A histidine sits on a helix of the target, a BLUF domain protein from Hymenobacter, amid a cluster of leucines. Its ring can both pack against carbon and form hydrogen bonds, and the site runs from there across the helix to neighbouring strands.

Target sequence: MHHLIYLSTPSHALTDAELGELLRSARARNAELNVTGMLFYGPGHFLQLLEGDELTLAALYEHIGQDARHHSLVKLADKAVVGRSFGDWAMAFRPLDPELFRYVHGYQPLEDVNLVNTGLSHADVMLLELLRTHLLGPQAD

Starting design, an 88-residue minibinder: MSIEEQMEELFQAMKDLHFPGTSPFLQKAYEAFKEILANPELYEKYMRELEEEIKSFPPEERPRLRVLFRLVKSMIKKALEERAREER

All structures and binding effects here were model predictions, and experiments might show something different.

The starting design used mainly two helices. From helix 1, Q6, E9, L10, A13 and M14 lay along the target's helical surface between H122 and L130, while L17 and the loop residue F19 reached the target's K75 to A77 stretch. From helix 4, R64 and V67 met the target's strands, and L71, S74, M75 and K78 surrounded that histidine, H134. Each step applied one or two swaps to the current lead, the best design so far, and swaps were carried forward only if they improved on it.

Step 1, Q6->L + L71->E, was predicted to diminish binding severely. Q6 had rested on target L130, and L71 on target L130, L131 and H134. The variant could not be placed reliably, so its contacts were unknown. Burying a carboxylate among leucines is costly, which made E71 the likelier cause, though it was not tested alone.

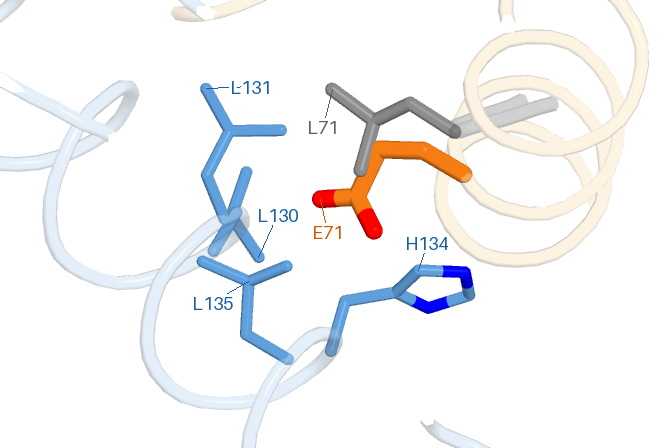
L71->E beside target L130, L131, H134 and L135, with the old side chain gray, the new one orange and target residues blue. Throughout, dashed lines are the polar contacts of just the one model drawn; the text goes by what most predictions agree on, which may be fewer bonds.

Step 2, Y43->L, was predicted to be neutral. This position in binder helix 3 made no lasting contact with the target as either tyrosine or leucine, so there was little to gain or lose.

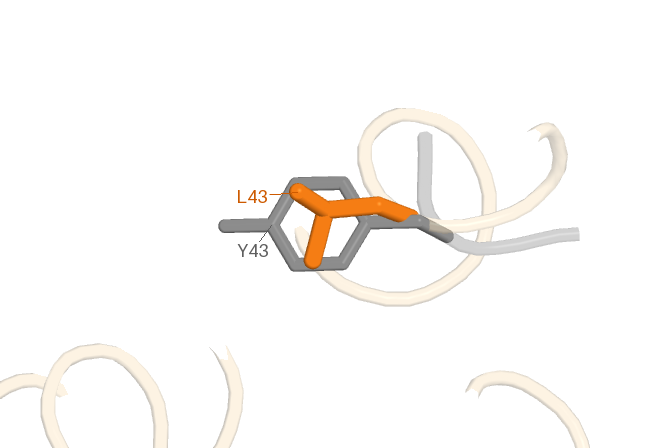
Y43->L, with no target residue near enough to draw.

In step 3, Q6->Y + L71->W, predicted affinity was far lower, and no dependable pose emerged. Tryptophan is hydrophobic like the leucine it replaced but much larger, so it may not have fitted against target L130, L131 and H134. The tyrosine could have contributed too.

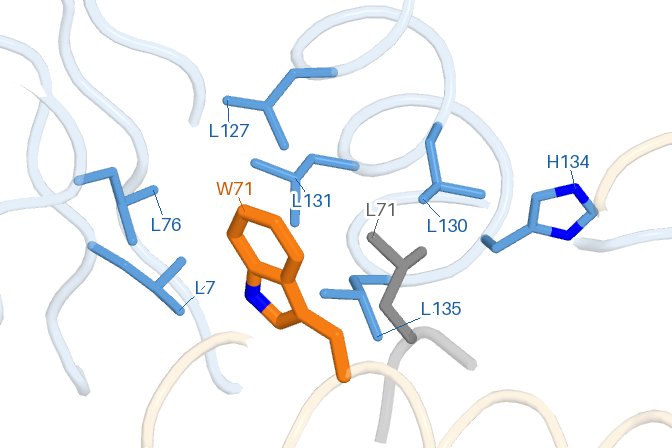
L71->W among target L7, L76, L127, L130, L131, H134 and L135.

Step 4, D16->E, left predicted binding about the same. The aspartate in helix 1 had no consistent partner, whereas glutamate, one carbon longer, reached target A123. That extra touch was evidently too little to matter here.

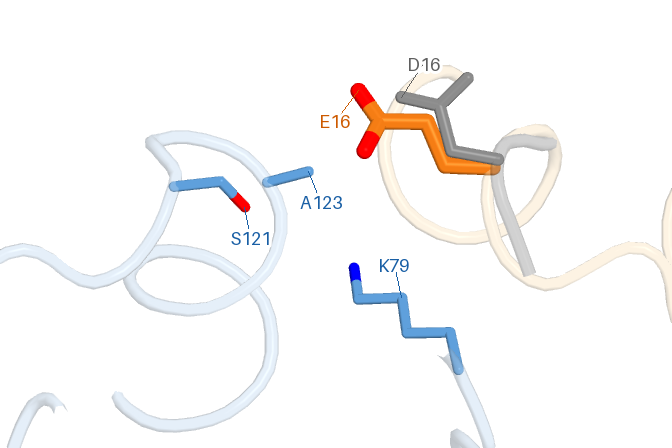
D16->E near target K79, S121 and A123.

Step 5, A13->S + L17->G, was expected neither to help nor to hurt. Serine kept alanine's contact with target A123, but glycine gave up leucine's contact with target A77. Binder F19 traded target A77 for L127, and binder H18 gained a hydrogen bond to target D124, which may have offset the loss.

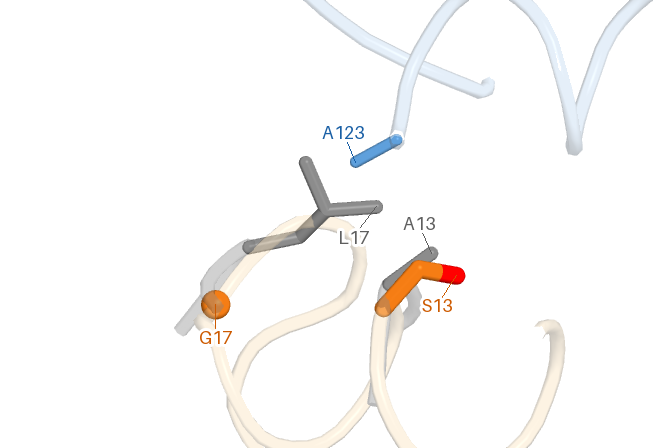
L17->G + A13->S with target A123, the old binder laid onto the new pose.

Step 6, E9->I + R64->I, also made no real difference to predicted affinity. I9 lost the hydrogen bond to target H122 but lay against M126 and L130, while I64 touched target V74 as arginine had. Several other contacts shifted, with binder L71 exchanging target L130 for L135. Added hydrophobic packing may have paid for the missing bond.

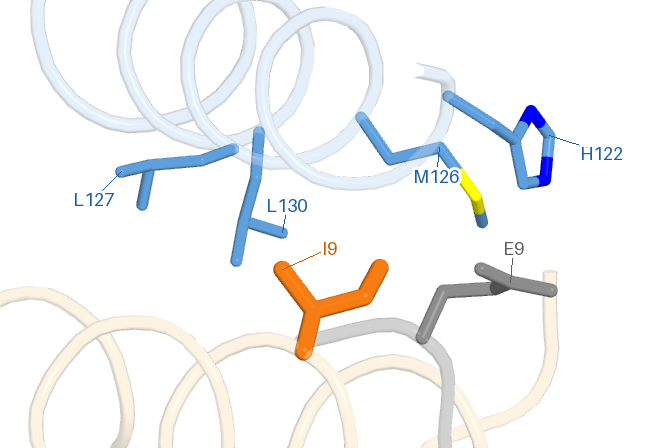
E9->I beside target H122, M126, L127 and L130.

Step 7, R64->K, was predicted to be neutral. Arginine had leaned on target V74, while the shorter lysine kept the positive charge and only grazed target V74 and K75. Binder F19 also lost target A77. Neither weakened contact appeared essential.

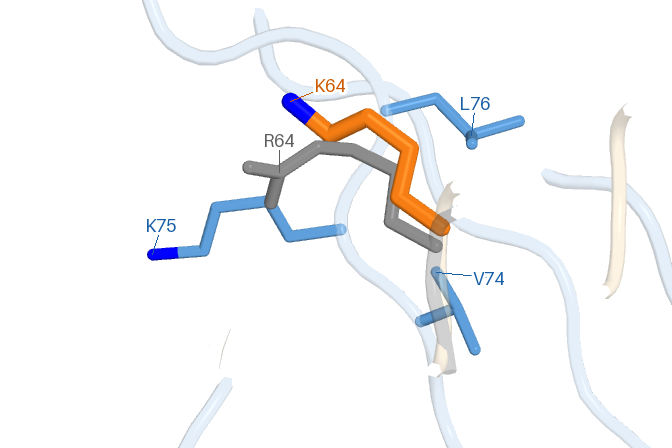
R64->K next to target V74, K75 and L76.

With step 8, K78->R, the complex was predicted to be about as stable as before. Arginine kept lysine's packing on target H134 and added a hydrogen bond to the backbone of T133. A surface hydrogen bond competes with water, which may explain why it brought no clear gain.

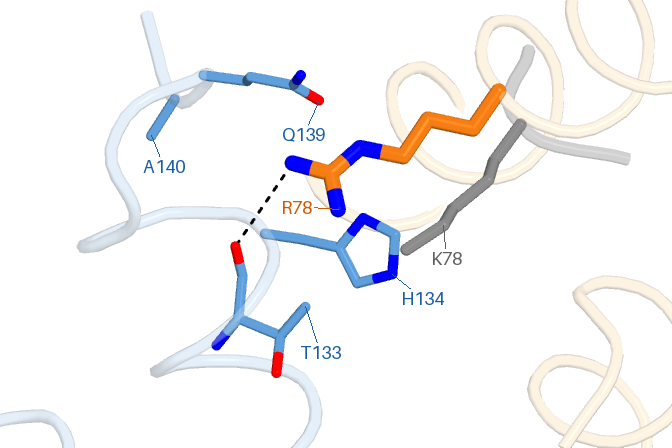
K78->R near target T133, H134, Q139 and A140.

Step 9, H18->F + F19->N, was expected to hurt. F18 found target L127, as did binder L17, but the small, polar N19 lost the phenylalanine's hold on target K75, L76 and A77. Farther along helix 1, Q6 and E9 lost their contacts as well. The pair seemed to shift the whole helix, though neither swap could be blamed individually.

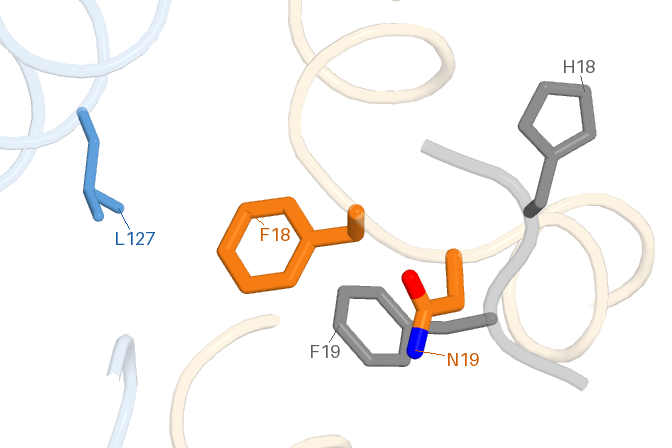
F19->N + H18->F with target L127, the old binder laid onto the new pose.

Step 10, E9->F + L71->Q, was predicted to destabilize the complex greatly. There was no trustworthy pose to inspect. Position 9 had tolerated the loss of its bond to target H122 in step 6, so suspicion fell on the polar glutamine facing target L130 and L131, although a bulky F9 might also have interfered.

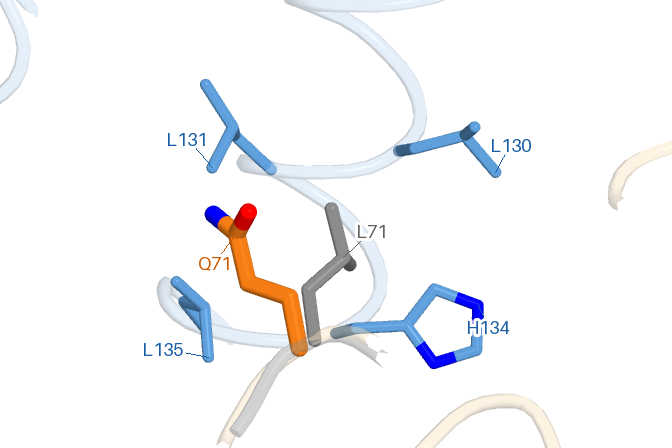
L71->Q with target L130, L131, H134 and L135, the variant laid onto the earlier design's pose.

Step 11, Q6->Y, was predicted to be deleterious. Glutamine had packed against target L130, but tyrosine merely brushed M126, and new contacts from binder L10 and L17 did not compensate. The ring apparently fitted poorly. Since this swap alone did less harm than the pair in step 3, W71 probably added to that larger loss.

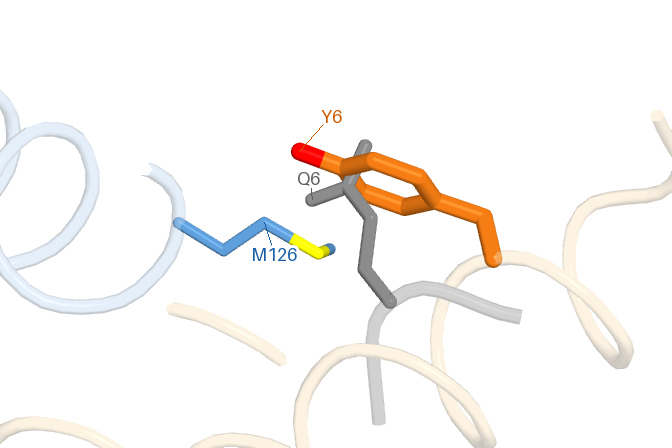
Q6->Y beside target M126, the old binder laid onto the new pose.

For step 12, L17->K + K78->L, predicted affinity was lower. K17 lost leucine's contact with target A77, and L78 scarcely reached target H134. Because position 17 had lost the same contact without a net cost in step 5, shortening residue 78 was a plausible cause, as was the new charge at 17.

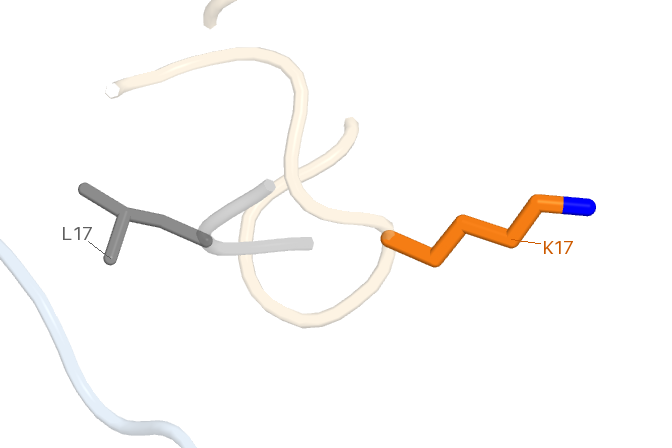
L17->K, the old binder laid onto the new pose, with no target residue near enough to draw.

Step 13, S74->R, was predicted to boost binding. Serine had packed on and hydrogen-bonded to target H134. Arginine bonded to that residue's backbone, lay along target L135 and Q139, and also hydrogen-bonded to Q139, while binder K78 gained a bond to H134. A long carbon stem with a polar tip seemed well suited to crossing a leucine and reaching the loop beyond. This variant became the current lead.

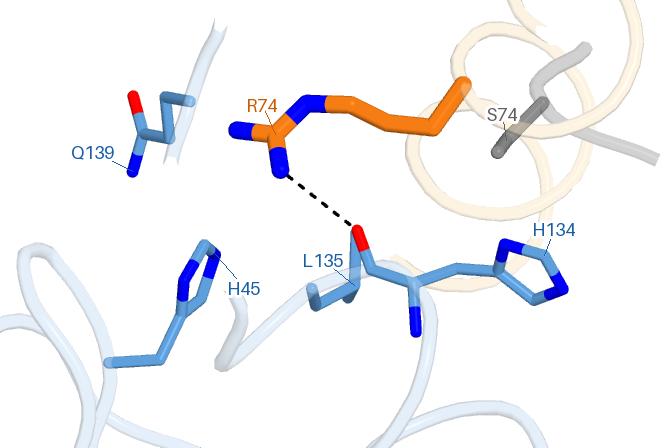
S74->R among target H45, H134, L135 and Q139.

Step 14, L71->V + K78->T, was predicted to diminish binding. Valine touched target H134 and L135 but no longer reached L130 or L131. Threonine lost lysine's hydrogen bond and hardly met H134, and binder R70 lost a contact with target L135. Both new side chains looked too short, and the lead stayed as it was.

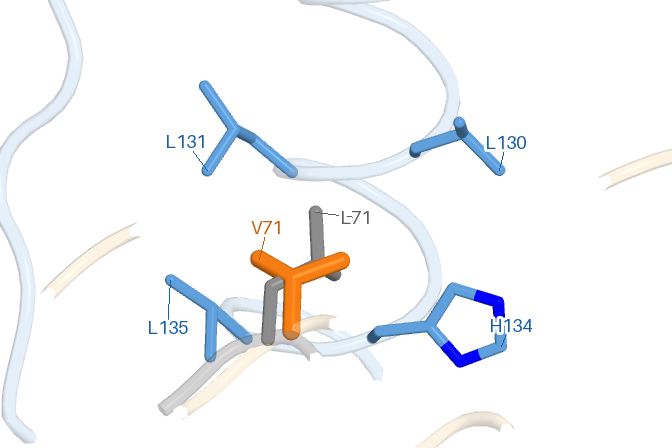
L71->V beside target L130, L131, H134 and L135.

Step 15, I3->G + V67->F, was expected to hurt badly. In the current lead, I3 only skimmed target H134, while V67 nestled against L7, V74 and L76 on the target's strands. The variant had no reliable pose. Phenylalanine may have overfilled the valine's space, and glycine may have loosened the start of helix 1.

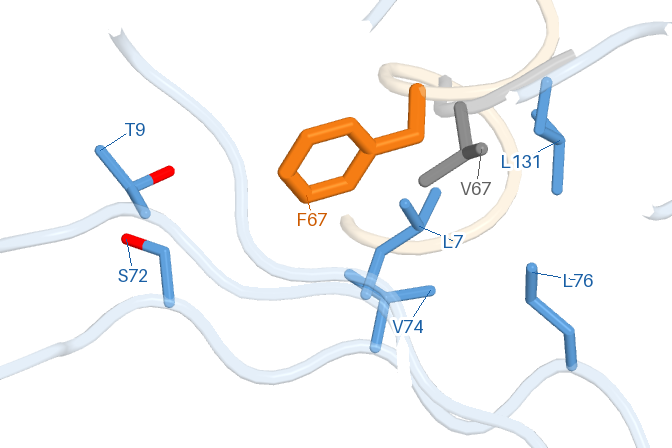
V67->F among target L7, T9, S72, V74, L76 and L131.

Step 16, D16->E + R64->K, was predicted to be beneficial. E16 again reached target A123, where aspartate had no steady contact, and K64 lightly touched target V74, K75 and L76, just as R64 had. Each swap had been neutral alone, before R74 was present, and the contacts did not explain the joint gain. Both entered the current lead.

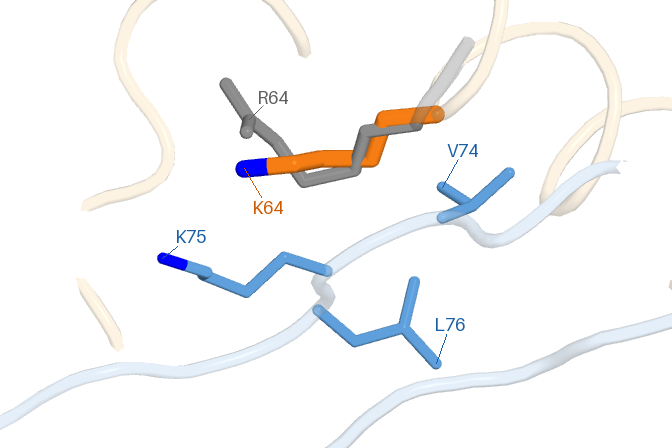
R64->K alongside target V74, K75 and L76.

Step 17, H18->W + S56->K, was predicted to stabilize the complex. Histidine had no regular partner, but tryptophan packed on target L76 and hydrogen-bonded to its backbone, a dual role that suits an indole ring. Binder L17 gained target D124, and K64 settled against L76. Position 56, in helix 3, stayed clear of the target, so W18 was the likelier source of the gain, though it was not isolated. Both swaps were kept.

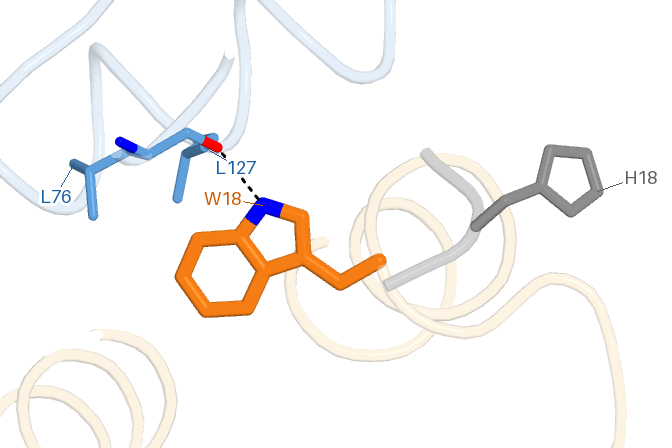
H18->W near target L76 and L127.

That variant was the best overall. It carried D16->E + H18->W + S56->K + R64->K + S74->R, with a confidently modelled interface and far higher predicted affinity than the start.

Final design: MSIEEQMEELFQAMKELWFPGTSPFLQKAYEAFKEILANPELYEKYMRELEEEIKKFPPEERPKLRVLFRLVKRMIKKALEERAREER

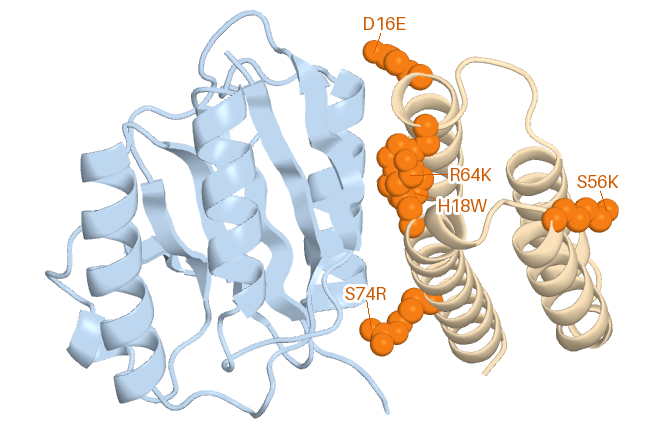
The whole final complex, with the target pale blue, the binder pale orange and side chains that differ from the start as orange spheres.

Taken together, the predictions favored a hydrophobic centre of closely matched size: binder L71 against target L130, L131 and H134, and binder V67 against target L7, V74 and L76, supported by L10, M14 and M75. Around target H134 they favored long side chains with hydrogen-bonding tips, namely arginine at binder position 74 and lysine or arginine at 78. At the other edge they favored tryptophan at 18, against target L76, and glutamate at 16 together with lysine at 64. Binder positions 9, 13 and 43 appeared more forgiving.

The predictions argued against tyrosine at binder position 6. They also disfavored variants with a charged, polar, larger or smaller residue at 71, a bulky ring at 67, a shorter side chain at 78 or asparagine at 19, although each of those swaps came with a partner that may have shared the cost.